Q: What surface of the target does the binder cover?

A: The target is a DUF4354 family protein from Gammaproteobacteria, and the site is mostly β-strand, bordered by loops and a little helix. All the structures and binding outcomes here are computed, not measured.

Q: Here is the target: MYATEKSHGSISIGTNNAYTKTFDIALAKLSGGDIDLSKMCLKAYGRNNQVFNADTVDEALLSGVLKQGGMVKGIAVFADNNDAVLDATLVKISDNCH

And here is the starting minibinder: DEILKIEYNFYDPEDGFSSTLTFEISRKKLKKIKRDYRRLKKRNGKRFTEESRAEIASLANQLGDGIKITSIKDEDLAEELLHSLFGIKKL

This is the structural model for those sequences.
């Protein structure tokens, strides 16, 4: 999987803050068996072992079965009230979506 | 009716562009847009479909009617702002 930052932003309303980081994702299945993307989720990893779950993900990244040699592309949006999400540089697909 | 002042900062590293957007919106209007966004997200979960993208763009346009944007791709900026405002339960 390749994840490249597409954009990031912050918003302030009074004392409340929110932060977003958006990635361009390319997920390729180079080896092993097929993977059912509908059972998977995306996680971003920041500093100090922080983990962020995706807020919104393109359907192509989470639908159908990705066969060996196949590739899917799309965007994924990560959002948090803490600006630590802006330090996330690693995105992985996971079967632990809880 | 309370008027909220919102500051939004956006950065696109590919083009090297940044924008700072400051705008005001009534609490009632913001609540309505937030409620419609949450309803959309409950229906679709976290997935972007072709249908949900069109609905998100429509909500972003409603938000963007009062926004002065100085960067390119105003529709993309409004959608990113919508995710920033409402992708998190508490804002």
């Amino acid at each position: 999987m390749y994840a490249t930052e597409k954009s990031h932003g912050s918003i302030s309303i009074g004392t409340n803050n929110a932060y977003t980081k958006t990635f361009d994702i390319a997920l390729a299945k180079l080896s092993g068996g097929d993977i059912d993307l509908s059972k998977m989720c995306l996680k971003a990893y920041g500093r100090n072992n922080q983990v962020f779950n995706a807020d919104t993900v393109d359907e192509a990244l989470l639908s159908g079965v990705l066969k060996q040699g196949g590739m899917v592309k799309g965007i994924a949006v990560f959002a948090d009230n803490n600006d630590a999400v802006l330090d996330a540089t690693l995105v992985k697909i996971s079967d632990n979506c809880h | 009716d309370e008027i909220l002042k919102i500051e939004y900062n956006f950065y696109d590293p590919e083009d090297g562009f940044s924008s700072t957007l400051t705008f005001e919106i009534s609490r009632k209007k913001l609540k309505k847009i937030k409620r419609d966004y949450r309803r959309l997200k409950k229906r679709n979960g976290k997935r972007f479909t072709e249908e949900s993208r069109a609905e998100i763009a429509s909500l972003a346009n409603q938000l963007g009617d009062g926004i002065k944007i100085t960067s390119i791709k105003d529709e993309d900026l409004a959608e990113e702002l919508l995710h920033s405002l409402f992708g998190i339960k508490k804002l």

Round 1 makes Y8->R in the binder's first strand, Y37->F in its first helix and E80->R in its third. What do the old residues touch, and is the set predicted to be neutral for binding?

A: The starting design has no reliable placement on the target, so its contacts are unknown. And no, the set is predicted to be detrimental. The variant is also unplaced, leaving no mutation to single out.

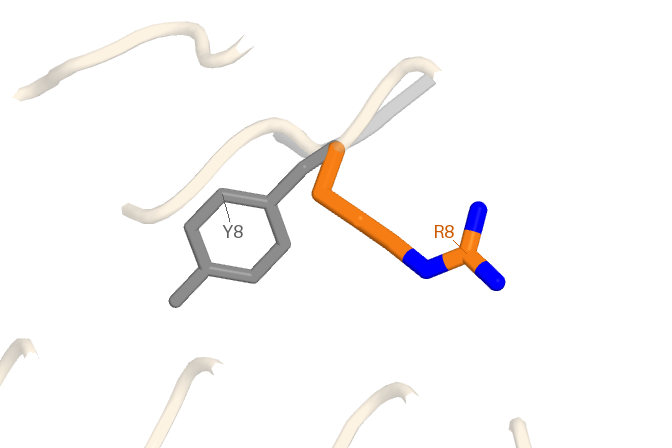
Y8->R, with no target residue near enough to draw; close-ups show old side chains in gray, new ones in orange and target residues in blue. Only one of the repeated predictions is pictured each time, with dashes for its possible hydrogen bonds; the description keeps to bonds found in a majority of the models.

Q: Would L4->I, in the first strand, make predicted binding worse or better?

A: Neither. This similar hydrophobic side chain leaves the pose uncertain, and the starting design remains the running best.

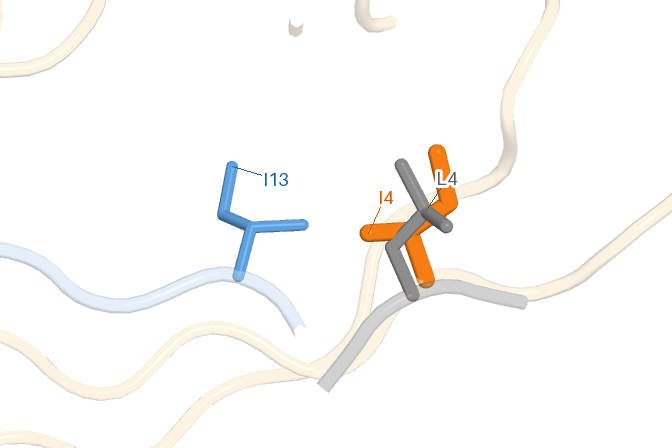
L4->I, with target I13.

Q: Can E7->Q, in the same strand, out-bind the running best in the predictions?

A: No, it ties. Removing the charge yields no trustworthy pose.

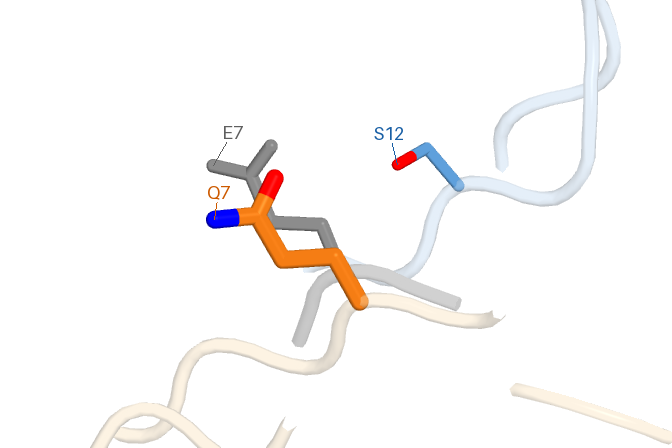
E7->Q, with target S12.

Q: Is E7->A expected to be neutral?

A: No, it's predicted to be detrimental. Alanine generally favors strands less than glutamine does, but there are no dependable contacts to support an explanation.

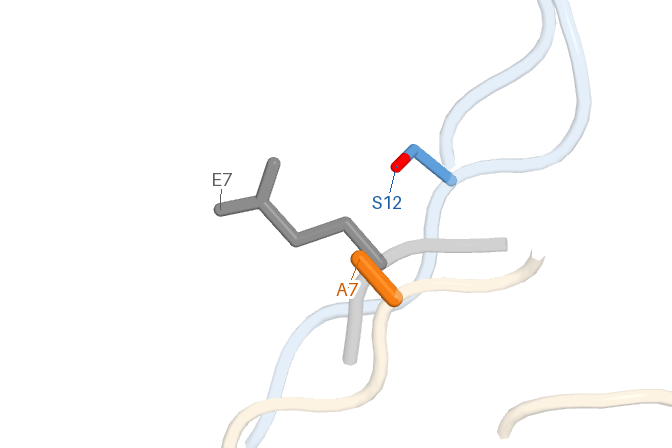
E7->A, with target S12.

Q: Round 5 pairs E80->L with L91->Y, at the binder's tail. Would modelled binding be worse or better?

A: Neither. The variant does find a pose, with Y91 against target I13 and N16 and L80 grazing target S7 and T22, but it is not carried forward.

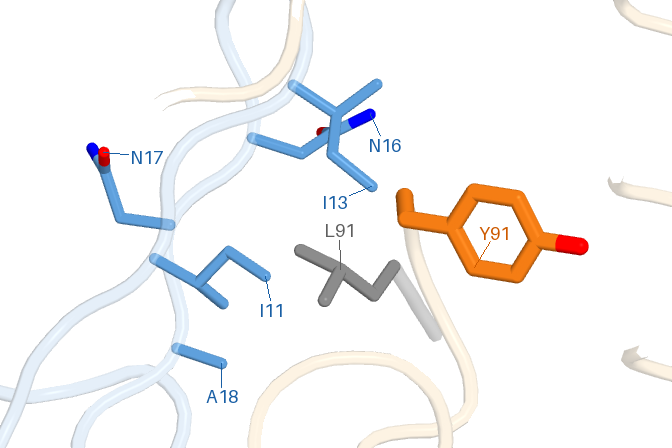
L91->Y, with target I11, I13, N16, N17 and A18.

Q: Can L91->M out-bind the running best?

A: No, it's a predicted tie. With this more flexible hydrophobic residue, the placement stays unresolved.

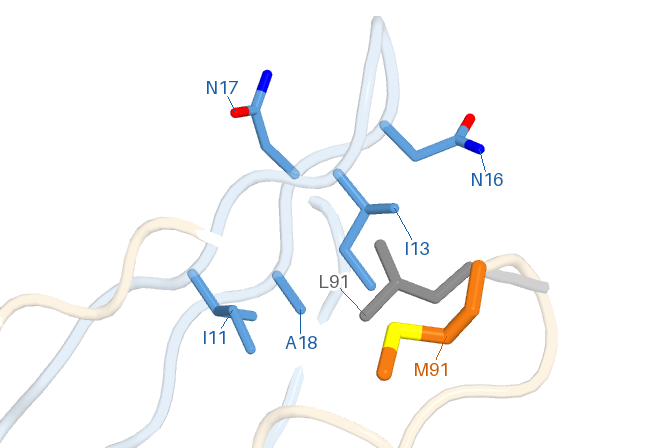
L91->M, with target I11, I13, N16, N17 and A18.

Q: Round 7 combines E7->A, Y37->Q and, in the second helix, R53->L. Is that neutral?

A: No, it's computed to be detrimental, again without a credible pose. E7->A does worse on its own, so the other mutations need not be responsible.

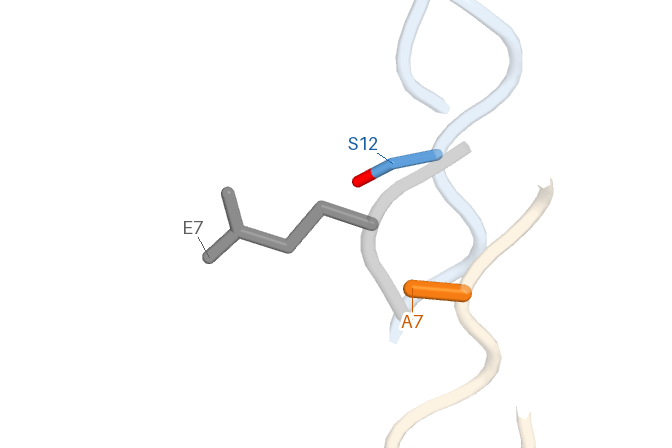
E7->A, with target S12.

Q: Would K5->S in the first strand, L30->K in the first helix and L81->T in the third make binding worse or better?

A: Worse, as predicted, and the binder remains unplaced. Trading leucines for polar residues might weaken its core, though that is conjecture.

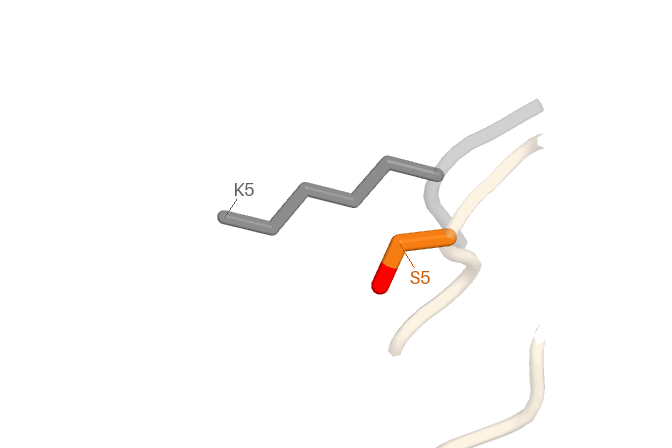
K5->S, with no target residue near enough to draw.

Q: Can K5->N with Y11->E, both in the first strand, out-bind the running best?

A: No, the predictions tie. With neither design reliably docked, this says little about what these positions need.

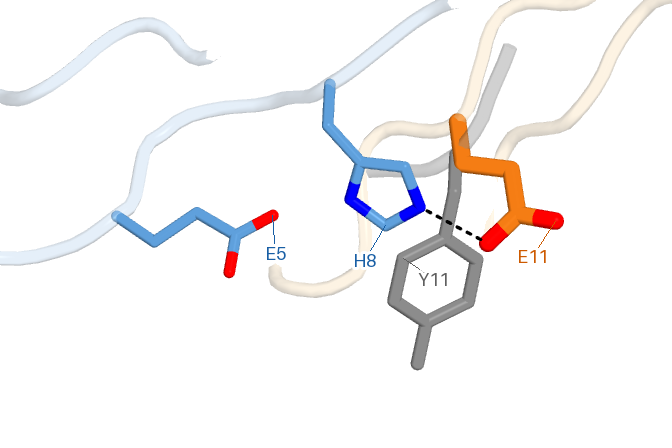
Y11->E, with target E5 and H8.

Q: Round 10 makes F10->Y in the first strand and S84->L in the third helix. Is that neutral?

A: No, it's predicted to be strongly beneficial, and it becomes the running best. The binder now has a defined pose, in which L84 packs against target T20 and V77 while Y10 only skims target H8 and G9. Leucine plausibly covers the nonpolar parts of that patch as a small, polar serine cannot, but the mutations arrive together, so neither gets sole credit.

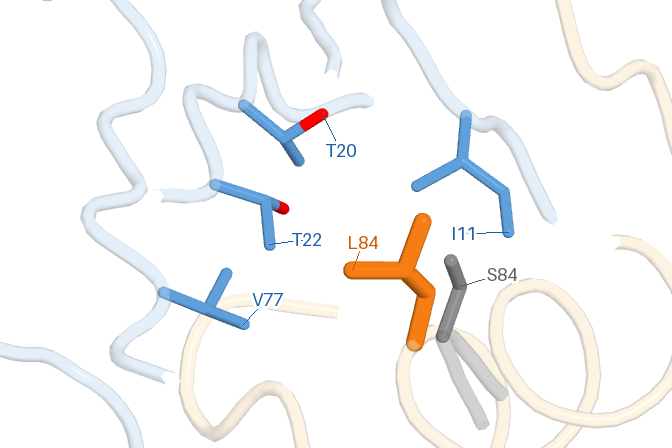
S84->L, with target I11, T20, T22 and V77.

Q: Now come Y8->F and Y11->E. Binder Y8 rests on target I11, while Y11 packs on target H8 and pairs with its backbone. Worse or better?

A: Far worse, by prediction. F8 only brushes target S10 and I11. E11 keeps the pairing and packing and adds a hydrogen bond to H8. Elsewhere some contacts form, but binder L91 loses target I11 and N17, and binder P13 loses target K6. The binder may be seated differently, though the contacts don't identify the cause.

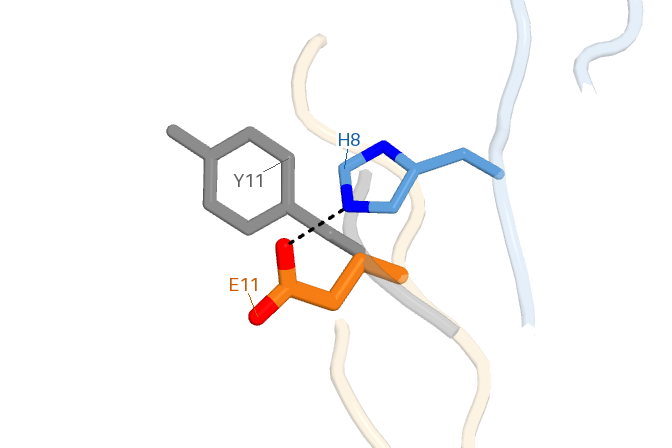
Y11->E, with target H8.

Q: Round 12 makes the loop mutations K46->R, I88->Y and K89->Y. K46 lightly touches target E59 and S63, I88 packs on target A79, and K89 has a backbone hydrogen bond with target D55. Can this out-bind the running best?

A: No, it falls far short in the prediction, and the defined pose is gone. Adjacent tyrosines may be too bulky for the tail's place on the target, although K46->R could also contribute.

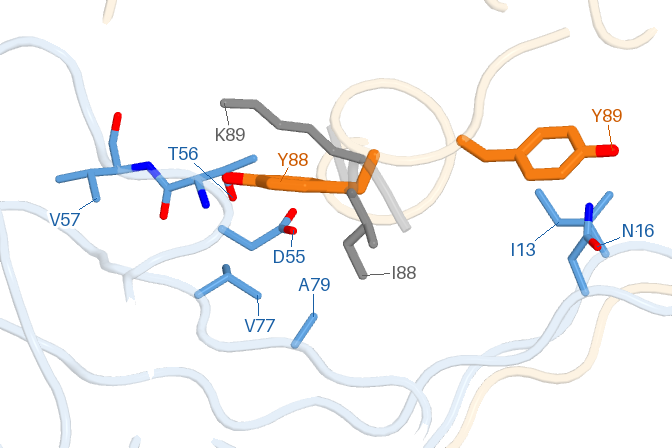
I88->Y and K89->Y laid onto the earlier pose, with target residues including D55, V77 and A79.

Q: Y8->F returns, with L91->Q. Y8 lies on target I11, and L91 nestles among target I11, I13, N16, N17 and A18. Is the pair neutral?

A: No, it's predicted to be severely detrimental. F8 still packs on I11, but Q91 leaves its patch and just grazes target N81. A polar amide probably suits those isoleucines poorly. Still, both variants with Y8->F fare badly, so the missing hydroxyl may matter too.

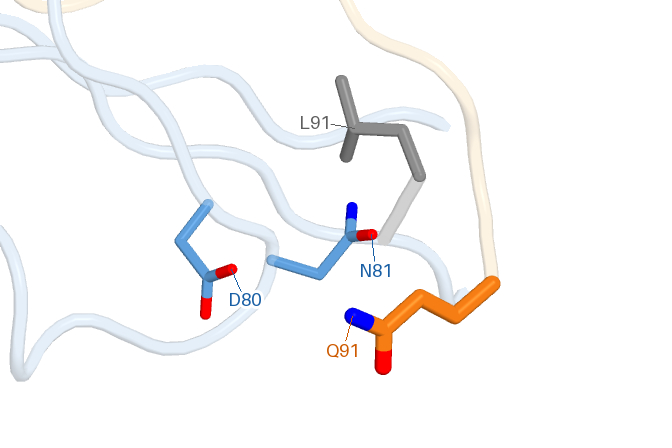
L91->Q, with target D80 and N81.

Q: Round 14 makes P13->K and F48->L, both in loops, plus E80->N. P13 packs on target E5 and K6, F48 has no consistent contact, and E80 hydrogen-bonds to target S7 and T22. Worse or better?

A: Better, the models say, and this becomes the running best. K13 packs on E5 and pairs with the backbone of K6, perhaps because lysine has the backbone NH that proline lacks. L48 settles against target T56, D58 and I75 and forms backbone hydrogen bonds with target V57 and E59; the smaller side chain may let the loop approach. N80 hydrogen-bonds to target T20. Binder K41 gains a salt bridge to target D55, while binder Y8 and L91 lose target I11 and binder I88 loses target A79. No mutation's share is isolated.

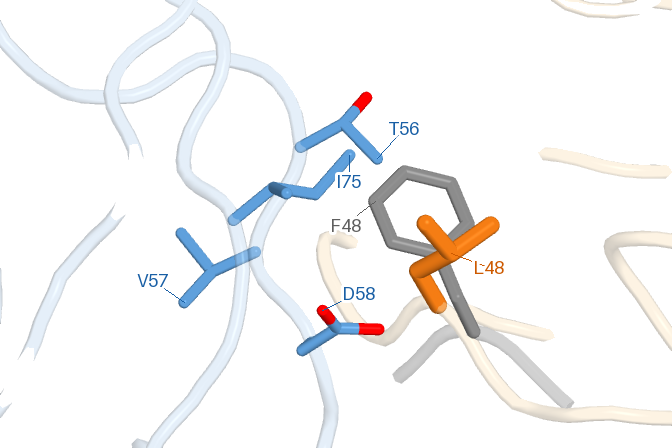
F48->L, with target T56, V57, D58 and I75.

Q: Next are I6->L and K46->S. Binder I6 packs on target I11 and I13. K46 lies against target A54 and D55, hydrogen-bonds to the backbone of A54 and pairs with that of target V57. Can this out-bind the running best?

A: No, it ties in the models. L6 covers the same isoleucines. S46 keeps only the backbone pairing, while binder R47 gains contacts with target L62 and S63, which may compensate.

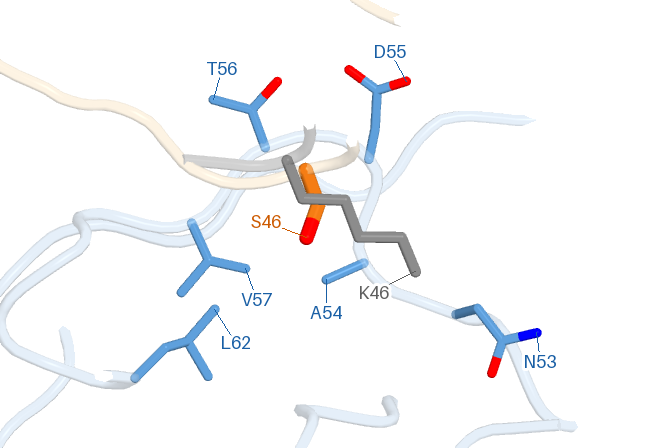
K46->S, with target residues including A54, D55 and V57.

Q: Binder E7 pairs with target S12, backbone to backbone. Is E7->I neutral?

A: Yes, it's predicted to be neutral. I7 keeps the pairing, which presumably needs no particular side chain, although the earlier setback with alanine cautions against assuming that anything fits.

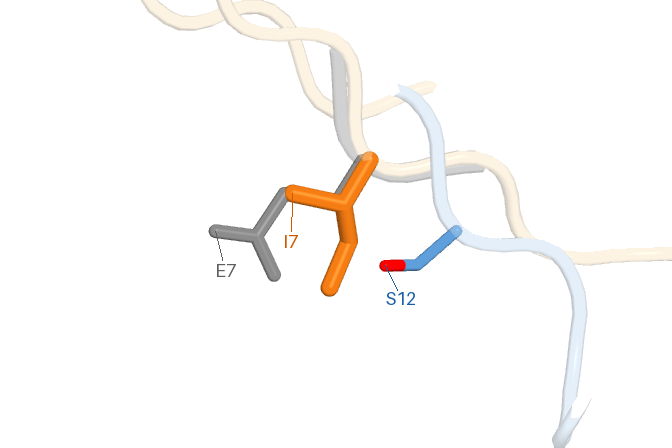
E7->I, with target S12.

Q: In the third helix, H83 packs on target T56 and V77. Would H83->I be worse or better?

A: Far better in predicted binding, and it becomes the running best. I83 packs on target D55 and V77, and its branched hydrocarbon likely suits the valine better than a polar ring does. Elsewhere, binder R53 gains a salt bridge with target D58, R47 reaches target L62 and D76 meets target K6, while a few other contacts lapse. This mutation comes alone, so the gain is its own, though some may come through resettling the interface.

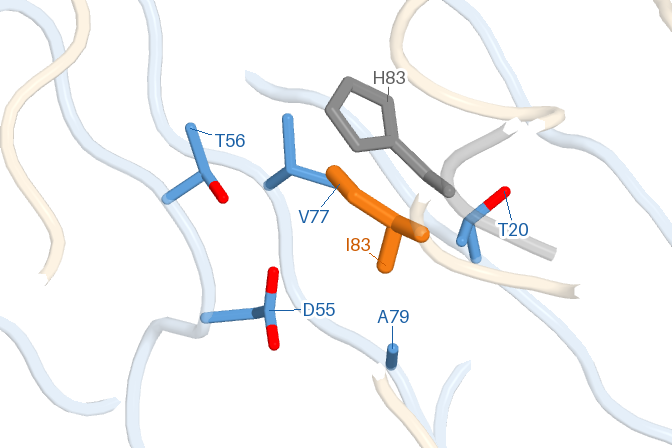
H83->I, with target T20, D55, T56, V77 and A79.

Q: Round 18 makes K46->N, T49->Q and K90->E, all in loops. K46 holds target A54, D55 and V57 as before, T49 packs on target E59, and K90 skims target N16 and N81. Can this out-bind the running best?

A: No, it's predicted to fall short. N46 keeps only the V57 pairing, Q49 still meets E59, and E90 has no lasting contact. Binder E14 also loses its packing on target K6, and L91 loses target N17. Serine at 46 sheds the same contacts in a variant that ties, so that loss is an incomplete explanation. Shedding positive charge near an acidic surface may contribute.

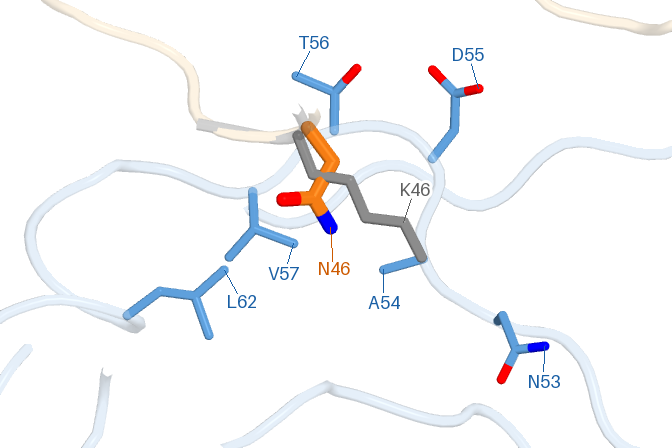
K46->N, with target residues including A54, D55 and V57.

Q: Consider E14->K in a loop and K41->R in the first helix. Binder E14 forms a salt bridge with target K6 but sits near the like-charged target D24, and K41 hydrogen-bonds to target T56. Is the pair neutral?

A: Yes, neutral as modelled. K14 gives up the bridge and hardly meets K6. R41 keeps the T56 bond and adds a salt bridge, packing and a hydrogen bond with target D55. The loss and gain may cancel, and the running best stays.

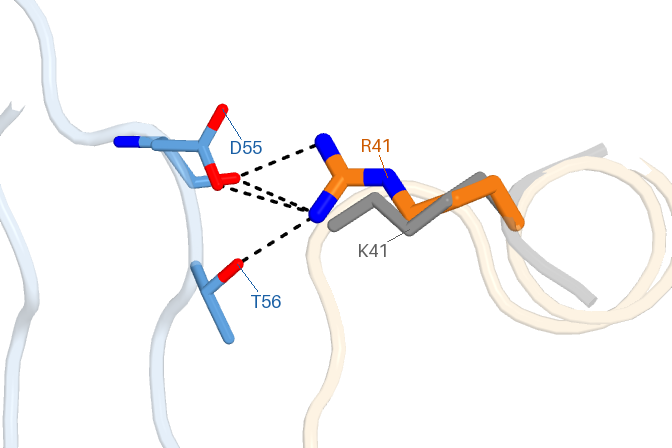
K41->R, with target D55 and T56.

Q: Which design is best overall?

A: The one from round 17, carrying F10->Y, P13->K, F48->L, E80->N, H83->I and S84->L. It has a confidently modelled interface and is predicted to bind far better than the start.

Its sequence is: DEILKIEYNYYDKEDGFSSTLTFEISRKKLKKIKRDYRRLKKRNGKRLTEESRAEIASLANQLGDGIKITSIKDEDLAENLLILLFGIKKL

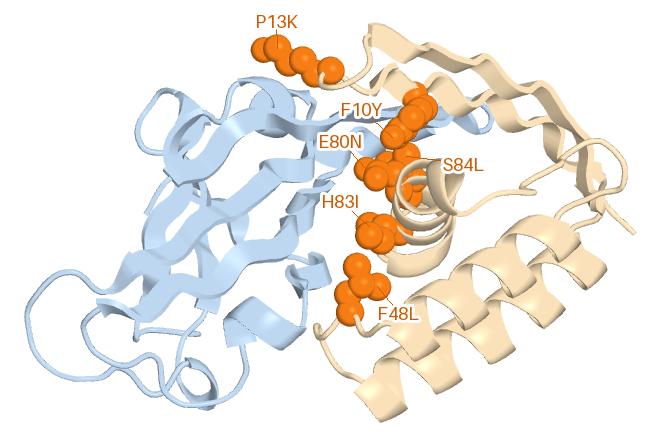
The final complex, with the target in pale blue, the binder in pale orange and side chains that differ from the start as orange spheres.

Q: What does this target want from a binder?

A: The predictions favor backbone pairing along two stretches: binder positions 7, 9, 11 and 13 with target S12, S10, H8 and K6, and binder 46 and 48 with target V57 and E59.

They also favor aliphatic side chains over the target's strands. Isoleucine at binder 83, by target V77, has the clearest support. In the best design, binder L84 covers target I11 and A18 through T20, L48 meets target I75, and I88 meets target A79. Binder L4, I6, L85 and L91 gather around target I11 and I13.

Around these, the models favor polar partners: binder N80 for target T20 and T22, K41 for target T56, R53 for target D58, and E14 for target K6.

They disfavor alanine at binder 7 and, on the weaker evidence of combined mutations, glutamine at 91, phenylalanine at 8, tyrosines at 88 and 89, and replacing the lysines at 46 and 90 with neutral or acidic residues together.